Biochemist: The target is a phage protein from Erwinia tracheiphila: MPAKLLMKEILQVTPDSKAELVIWEVDPAVKTSNHKYKYRLAYIVSNTCVVRYDNEAGKGDHKHIGDTEVKTIFTTVQQLLKDFWTDVKIFQR

The starting nanobody, numbered sequentially along its chain, is: DVQLQESGGGLVQAGGSLRLSCAASGSVSDIFLLGWWRQAPGKEREFVARIIADDDITLADSVKGRFTISIDSAENTLALQMNRLKPEDTAVYYCFAMDINKYWGQGTQVTVSS

Backbone model:
Amino acid sequence: MPAKLLMKEILQVTPDSKAELVIWEVDPAVKTSNHKYKYRLAYIVSNTCVVRYDNEAGKGDHKHIGDTEVKTIFTTVQQLLKDFWTDVKIFQR
Amino acid sequence: DVQLQESGGGLVQAGGSLRLSCAASGSVSDIFLLGWWRQAPGKEREFVARIIADDDITLADSVKGRFTISIDSAENTLALQMNRLKPEDTAVYYCFAMDINKYWGQGTQVTVSS
């Protein structure tokens, strides 16, 4: 399982919150996602992850909003990042 | 590939204003973060301002209320409006862009005299 790290970033959002962005390119592709990326994008407020996008093995592309898990549709890494940030902004209100 | 070109730096008296511009060219549709960082002589580069997803703005505490960051998406231009400048703002200002890669401009000198 060779994996190429494409992004590993921590962005401070507020004094009490941060976004952690990790994206790999993997070969072979993640079985439950029809694409070559493995990712974990997390928005953490006071040590609690309140928004997460990932494609864990066996679950495919999905997101967690608080306690709710929802399937997502992957198109591009750029759209993935934009979608994640849209949800982050909703929590920042 | 993304190329960044800064302009608008210069010498200004304390209390004055400058507007920096950064023209982005190349594969710009993939960029999710644009920003400004600065480096004073003998110091580490420090964060000034950023925009994520074309509308989520963050400014460093030291410039809040004085600096404004904006994007003209039709022109692919990032701007930094700097008002009420202080000698402490003297630095080389770098335009920064990020998709899965990071891109830096060449920098533009801002010098604030007392």
């Amino acid at each position: 399982m060779p994996a190429k790290l494409l992004m590993k970033e921590i962005l401070q959002v507020t004094p009490d919150s941060k976004a952690e962005l990790v994206i790999w390119e993997v070969d072979p592709a993640v079985k439950t996602s029809n694409h070559k990326y493995k990712y974990r994008l997390a928005y953490i407020v006071s040590n609690t992850c309140v928004v997460r996008y990932d494609n864990e093995a066996g679950k495919g592309d999905h997101k967690h909003i608080g306690d709710t898990e929802v399937k997502t549709i992957f198109t591009t890494v750029q759209q993935l990042l934009k979608d994640f940030w849209t949800d982050v902004k909703i929590f920042q209100r | 590939d993304v190329q960044l070109q800064e302009s608008g730096g210069g010498l200004v008296q304390a209390g004055g204003s400058l507007r920096l511009s950064c023209a982005a060219s190349g594969s710009v549709s993939d960029i999710f973060l644009l920003g400004w960082w600065r480096q004073a002589p003998g110091k580490e580069r420090e964060f000034v301002a950023r925009i994520i997803a074309d509308d989520d703005i963050t400014l460093a505490d030291s410039v809040k209320g004085r600096f404004t960051i904006s994007i003209d998406s039709a022109e692919n231009t990032l701007a930094l409006q700097m008002n009420r400048l202080k000698p402490e703002d003297t630095a080389v200002y770098y335009c920064f862009a990020m998709d899965i890669n990071k891109y830096w401009g060449q920098g533009t000198q801002v010098t604030v005299s007392s």

Structural biologist: All structures and effects on binding here are computed, not measured.

Biochemist: Tell me whether editing the binder's Leu33 to Thr and Arg50 to Thr affects binding.

Structural biologist: It seems to: predicted binding weakens sharply. Leu33 in CDR1 rests against target Leu11, and Arg50 in CDR2 hydrogen-bonds to the backbone of target Gln12. The variant has no reliable pose. Threonine may be too short for either job, but the edits can't be separated.

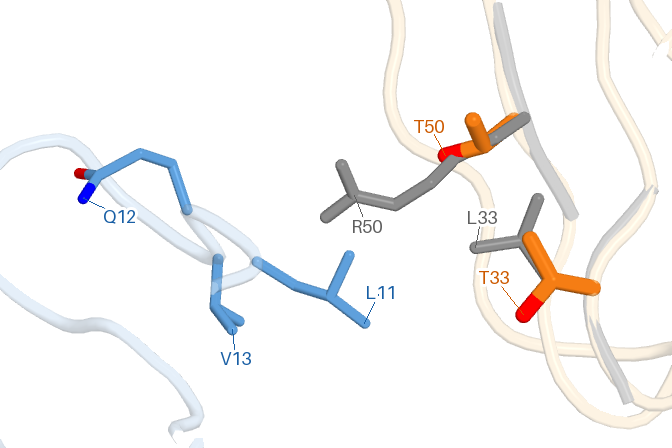
Leu33 to Thr and Arg50 to Thr, overlaid on the earlier pose near target Leu11, Gln12 and Val13, with old side chains gray, new ones orange and target residues blue. The close-ups each come from a single predicted structure, whose polar contacts are dashed; some don't hold up in repeat predictions, and the text doesn't count them.

Biochemist: Would the Asp30 to Ser variant bind less well than the current lead?

Structural biologist: Yes, it is predicted to bind less well. Asp30 in CDR1 lies against target Gln78, and with serine the binder's placement becomes uncertain. That contact may help steady this version of the loop.

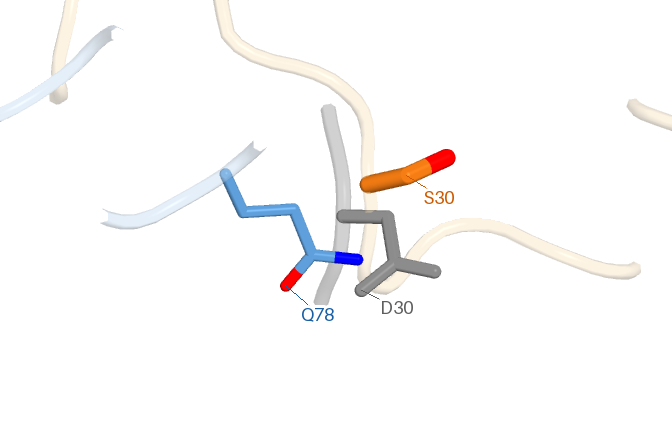
Asp30 to Ser, beside target Gln78.

Biochemist: How would you describe the impact of Ile52 to Lys with Asp56 to Val?

Structural biologist: Strongly negative, most likely. Both CDR2 residues lean on target Trp85, while Asp56 also hydrogen-bonds to it and touches target Lys89. No dependable pose remains. Valine's side chain cannot hydrogen-bond, and lysine brings positive charge near Lys89, so either could be responsible.

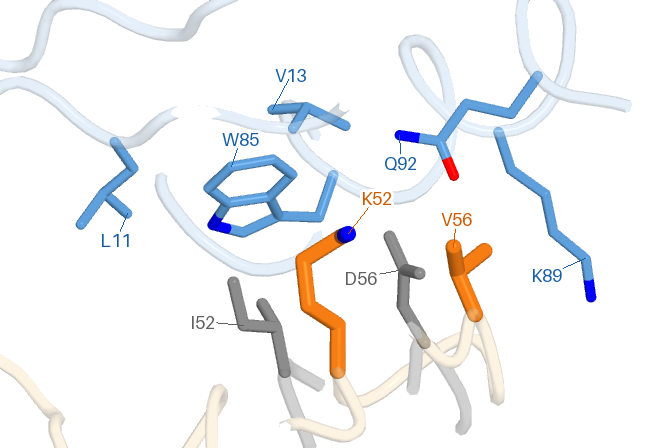
Ile52 to Lys and Asp56 to Val, near target Trp85 and Lys89.

Biochemist: Does Ile52 to Thr with Asp55 to Glu affect binding?

Structural biologist: It seems to: modelled binding is much weaker, and the pose is unresolved. Threonine offers target Trp85 less nonpolar surface, while glutamate lengthens the side chain that forms a salt bridge with target Lys89. Ile52 is a suspect again, though it isn't edited alone.

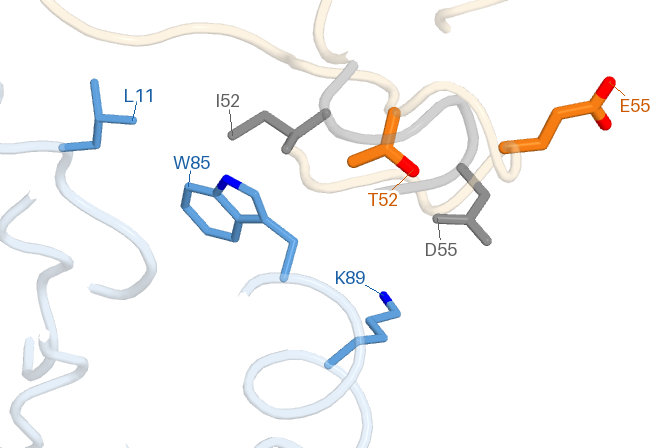
Ile52 to Thr and Asp55 to Glu, near target Trp85 and Lys89.

Biochemist: Would Arg50 to Leu alone bind less well?

Structural biologist: Yes, according to the prediction, which no longer places the binder with confidence. Leucine cannot replace arginine's hydrogen bond to the target's Gln12 backbone, suggesting that this strand needs a long donor.

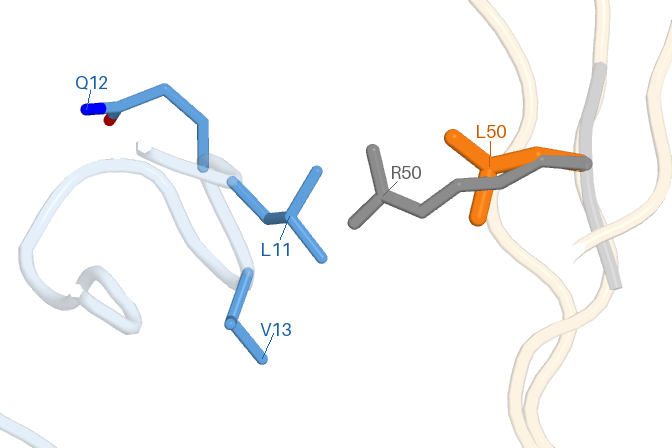
Arg50 to Leu, overlaid on the earlier pose near target Leu11, Gln12 and Val13.

Biochemist: What is the impact of Asp99 to Phe with Ile100 to Val?

Structural biologist: Negligible, most likely. In CDR3, Asp99 only grazes target Met7, and Ile100 grazes target Leu6, Met7 and Val77. Phe99 now meets target Val77 and Gln78, Val100 meets Leu6 and Val77, and binder Met98 reaches Met7. Why this extra packing brings no gain is unclear, and the starting design stays the lead.

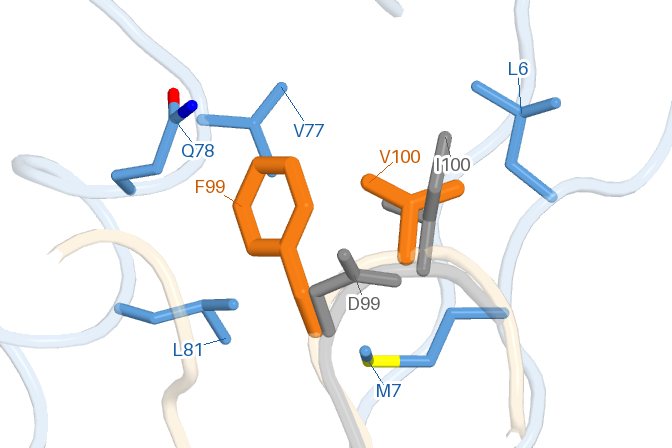
Asp99 to Phe and Ile100 to Val, near target Leu6, Met7, Val77 and Gln78.

Biochemist: Tell me whether Asp30 to Asn with Ile100 to Gln affects binding.

Structural biologist: It seems to: computed binding falls steeply, with no trustworthy pose. Asparagine removes the charge beside target Gln78, and glutamine puts a polar amide by the target's greasy Leu6, Met7 and Val77. Either might hurt.

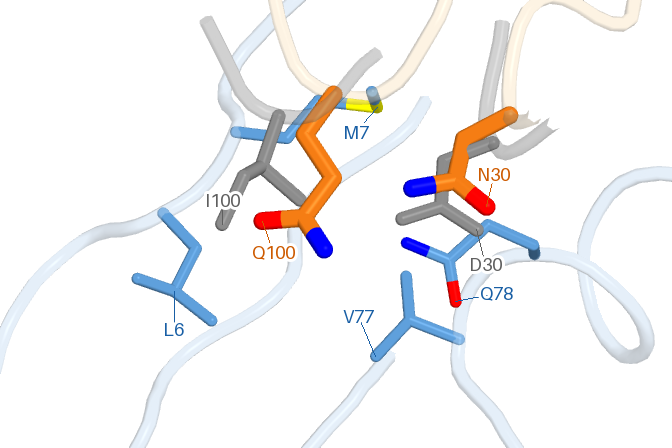
Asp30 to Asn and Ile100 to Gln, near target Leu6, Met7, Val77 and Gln78.

Biochemist: Would Ile100 to Val alone bind less well?

Structural biologist: No, it is expected to bind about as well. Valine brushes the same target residues as isoleucine, so the missing carbon apparently contributes little. The edit isn't kept.

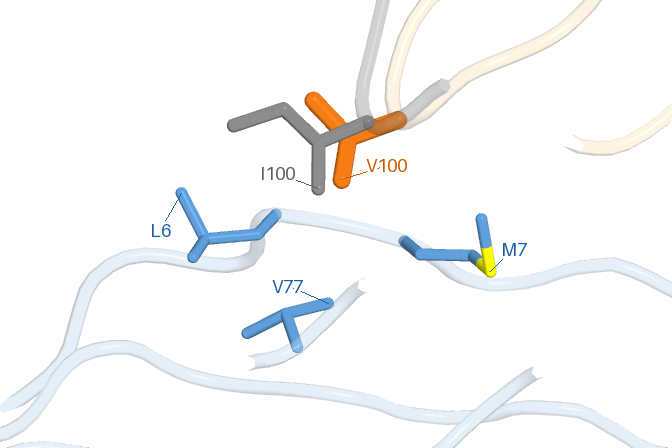
Ile100 to Val, near target Leu6, Met7 and Val77.

Biochemist: How would you describe the impact of Phe32 to Gly?

Structural biologist: Very negative, most likely. This CDR1 ring sits against Leu81 on the target's helix, and without it no convincing pose emerges. Glycine probably leaves a hydrophobic gap and may loosen the loop.

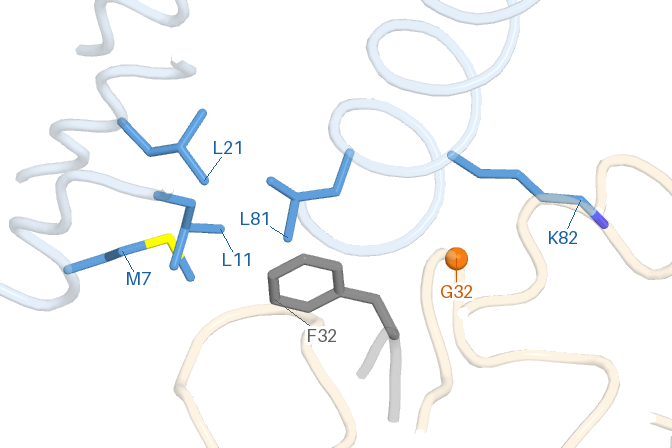
Phe32 to Gly, near target Leu11, Leu21 and Leu81.

Biochemist: Does Asp30 to His with Met98 to Lys affect binding?

Structural biologist: It seems to: predicted binding weakens greatly. Asp30 touches target Gln78, and Met98 in CDR3 lies along target Glu9. Lysine might be expected to pair with that glutamate, but the variant has no settled pose, and either edit could be the cause.

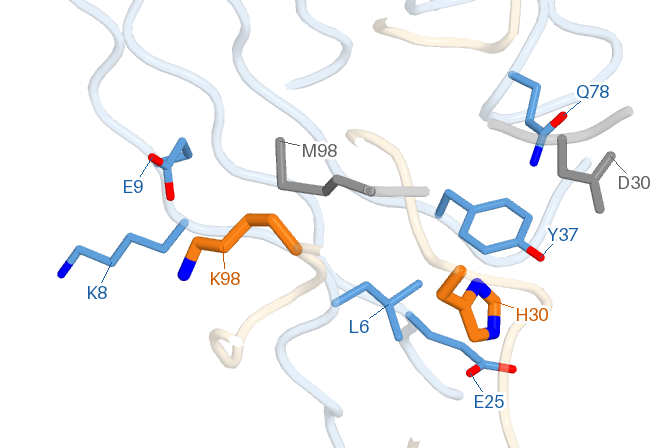
Asp30 to His and Met98 to Lys, near target Glu9 and Gln78.

Biochemist: Would Ile100 to Tyr bind less well?

Structural biologist: Yes, far less well in the prediction, and its placement is uncertain. A rigid ring with a hydroxyl may be too bulky or polar for the target's Leu6, Met7 and Val77 patch.

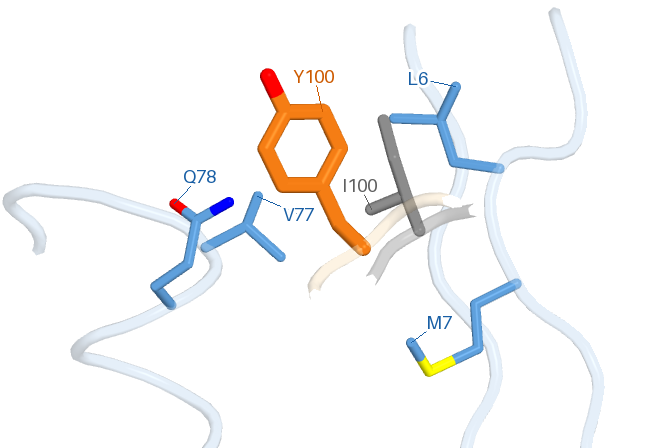
Ile100 to Tyr, near target Leu6, Met7, Val77 and Gln78.

Biochemist: And the impact of Ile100 to Ala?

Structural biologist: Negative, most likely, again without a firm pose. Valine is tolerated, but a lone methyl probably falls short of that patch, so even isoleucine's light contact seems useful.

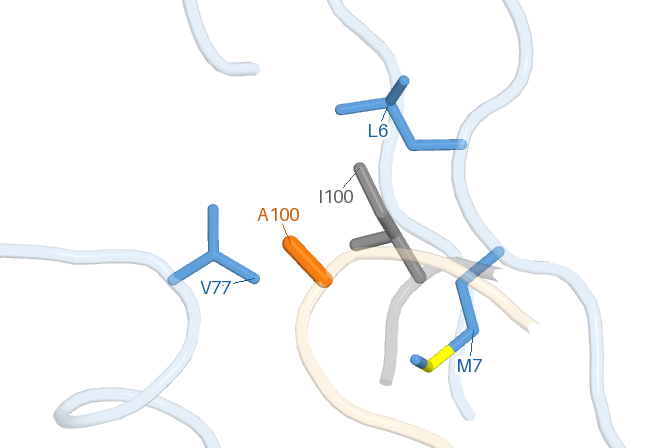
Ile100 to Ala, near target Leu6, Met7 and Val77.

Biochemist: Tell me whether Asp55 to Tyr affects binding.

Structural biologist: It seems to: predicted binding improves. This CDR2 position trades its salt bridge with target Lys89 for packing against the same residue. A ring along lysine's hydrocarbon stem may be worth more than an ion pair competing with water. This becomes the current lead.

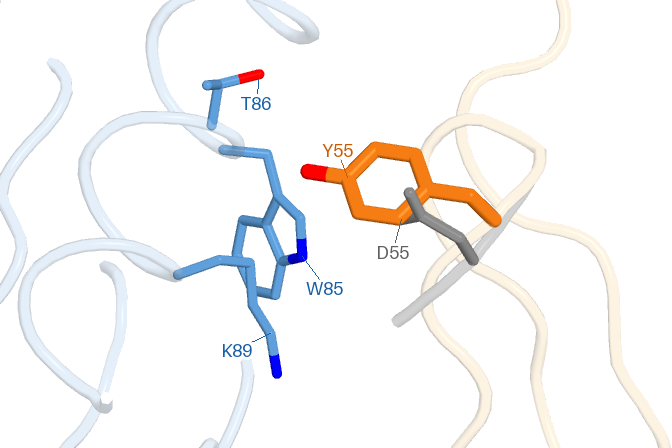
Asp55 to Tyr, near target Trp85, Thr86 and Lys89.

Biochemist: Would adding Ile100 to Leu make it bind less well?

Structural biologist: No, it is predicted to bind better. In the current lead, Ile100 rests on target Leu6, whereas leucine engages both Leu6 and Met7. Branching farther from the backbone plausibly improves the fit at the same size. Leu100 carries forward with Tyr55.

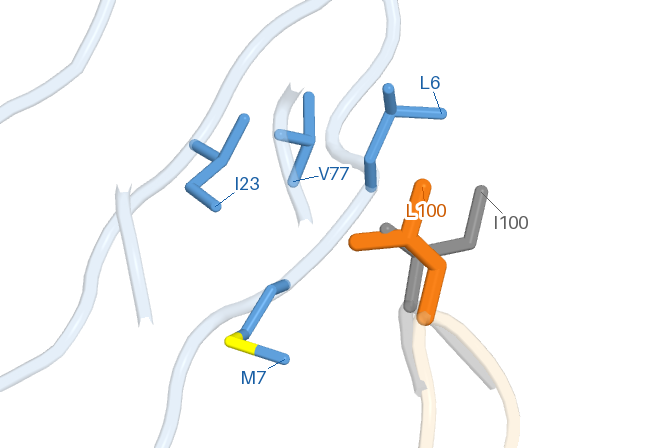
Ile100 to Leu, near target Leu6, Met7, Ile23 and Val77.

Biochemist: How would you describe the impact of Tyr55 to Trp?

Structural biologist: Negligible, most likely. Tryptophan also lies against target Lys89, and binder Asp54 gains a salt bridge with target Lys82, without a net benefit. The smaller ring seems sufficient, and Tyr55 stays.

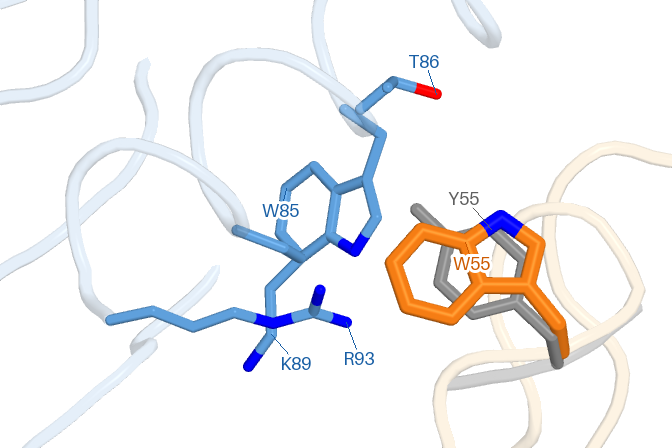
Tyr55 to Trp, near target Trp85, Thr86, Lys89 and Arg93.

Biochemist: Does Asp30 to Ser with Ile31 to Phe affect binding?

Structural biologist: It seems to: modelled binding improves. Ser30 only skims target Gln78, and neither residue at 31 makes lasting target contact. However, binder Phe32 now reaches target Leu21, and binder Ala53 meets target Trp85, suggesting the loops settle differently. Ser30 alone hurts the starting design, so Phe31 or the intervening edits may change its effect. Both edits are kept.

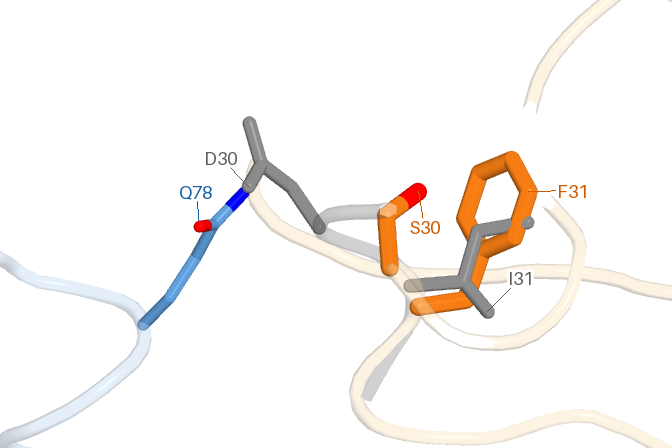
Asp30 to Ser and Ile31 to Phe, near target Gln78.

Biochemist: Would Val28 to Ile with Asp99 to Leu bind less well than the current lead?

Structural biologist: No, it is expected to bind better. Position 28 in CDR1 has no steady target contact before or after. Leu99 settles against target Gln78, where Asp99 only grazed Met7, and binder Ser29 gains a backbone hydrogen bond to Gln78. Nonpolar packing at 99 may help, but Phe there gives no gain alongside Val100, and Ile28 could contribute indirectly. Both edits join the lead.

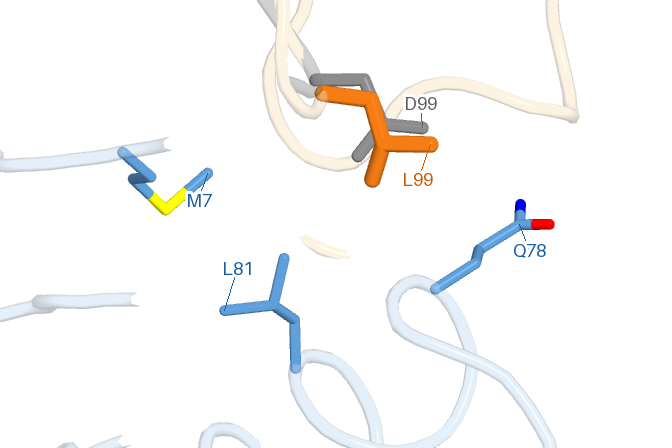
Asp99 to Leu, near target Met7, Gln78 and Leu81.

Biochemist: What is the impact of Ser29 to Asp?

Structural biologist: Negligible, most likely. This CDR1 residue keeps its hydrogen bond to target Gln78, presumably because it uses the backbone. Binder Phe31 adds a backbone bond to Gln78 without evident benefit, and Ser29 stays.

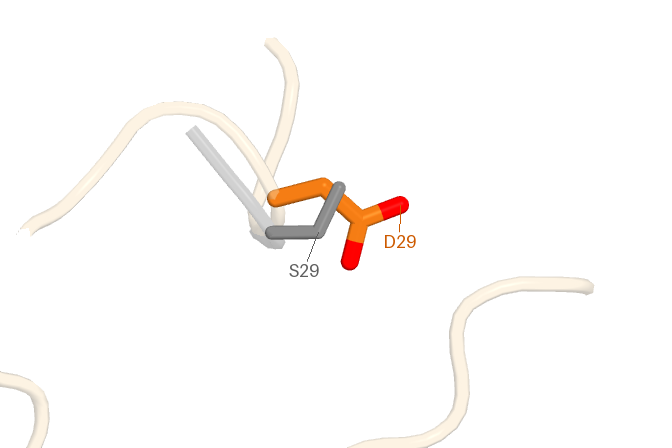
Ser29 to Asp, with no target residue close enough to be drawn.

Biochemist: Tell me whether Ser29 to Asp with Asp54 to Asn affects binding.

Structural biologist: It doesn't appear to in the prediction. The backbone bonds from Asp29 and Phe31 to target Gln78 recur. In CDR2, Asn54 gives up the current lead's salt bridge with target Lys82 and only brushes Lys82 and Gln78, so that ion pair looks dispensable. Neither edit is kept.

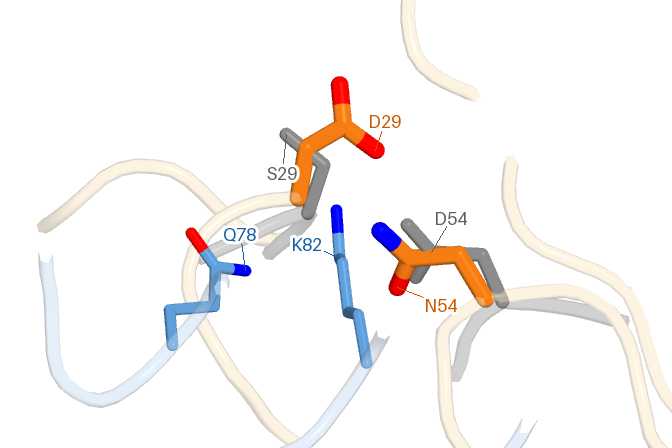
Ser29 to Asp and Asp54 to Asn, near target Gln78 and Lys82.

Biochemist: Which design is best overall?

Structural biologist: The one carrying Ile28, Ser30, Phe31, Tyr55, Leu99 and Leu100. It has a confidently modelled interface and is predicted to bind far better than the start: DVQLQESGGGLVQAGGSLRLSCAASGSISSFFLLGWWRQAPGKEREFVARIIADYDITLADSVKGRFTISIDSAENTLALQMNRLKPEDTAVYYCFAMLLNKYWGQGTQVTVSS

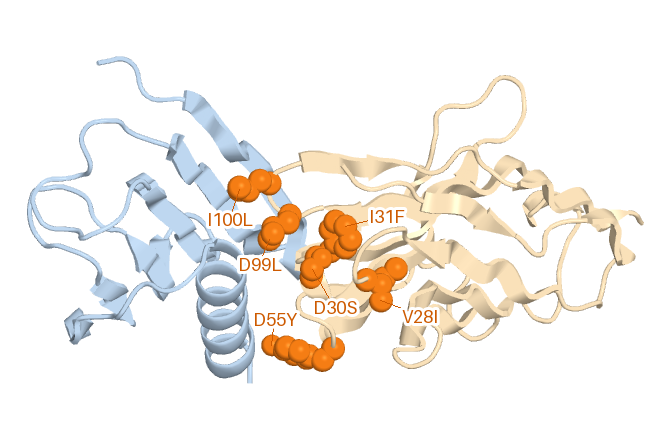
The whole final complex, with the target pale blue, the binder pale orange and side chains that differ from the start as orange spheres.

Biochemist: What does this target want from a binder?

Structural biologist: The predictions favor nonpolar coverage of its helix and neighboring strands, with a few well-placed polar contacts. On the helix, binder Phe32 covers target Leu81 and Trp85, and an aromatic at 55 suits target Lys89. Binder Ile52 and Asp56 flank Trp85, with Asp56 also pairing with Lys89, though both are only edited in combinations. Target Gln78 takes packing from binder Leu99 and backbone hydrogen bonds from CDR1.

Along the strands, the predictions favor a long donor, Arg50, for the target's Gln12 backbone, and a medium aliphatic at 100, preferably leucine, for target Leu6, Met7 and Val77. Binder Leu33 covers target Leu11, while binder Met98 and Lys102 meet target Glu9.

They disfavor stripping the ring from 32, removing the donor at 50, or putting a tiny or bulky aromatic side chain at 100. Paired edits that make 33, 52 or 100 polar also fare poorly. Extra contacts alone don't ensure better predicted binding, and the salt bridges from binder positions 54 and 55 appear less valuable than well-fitted packing.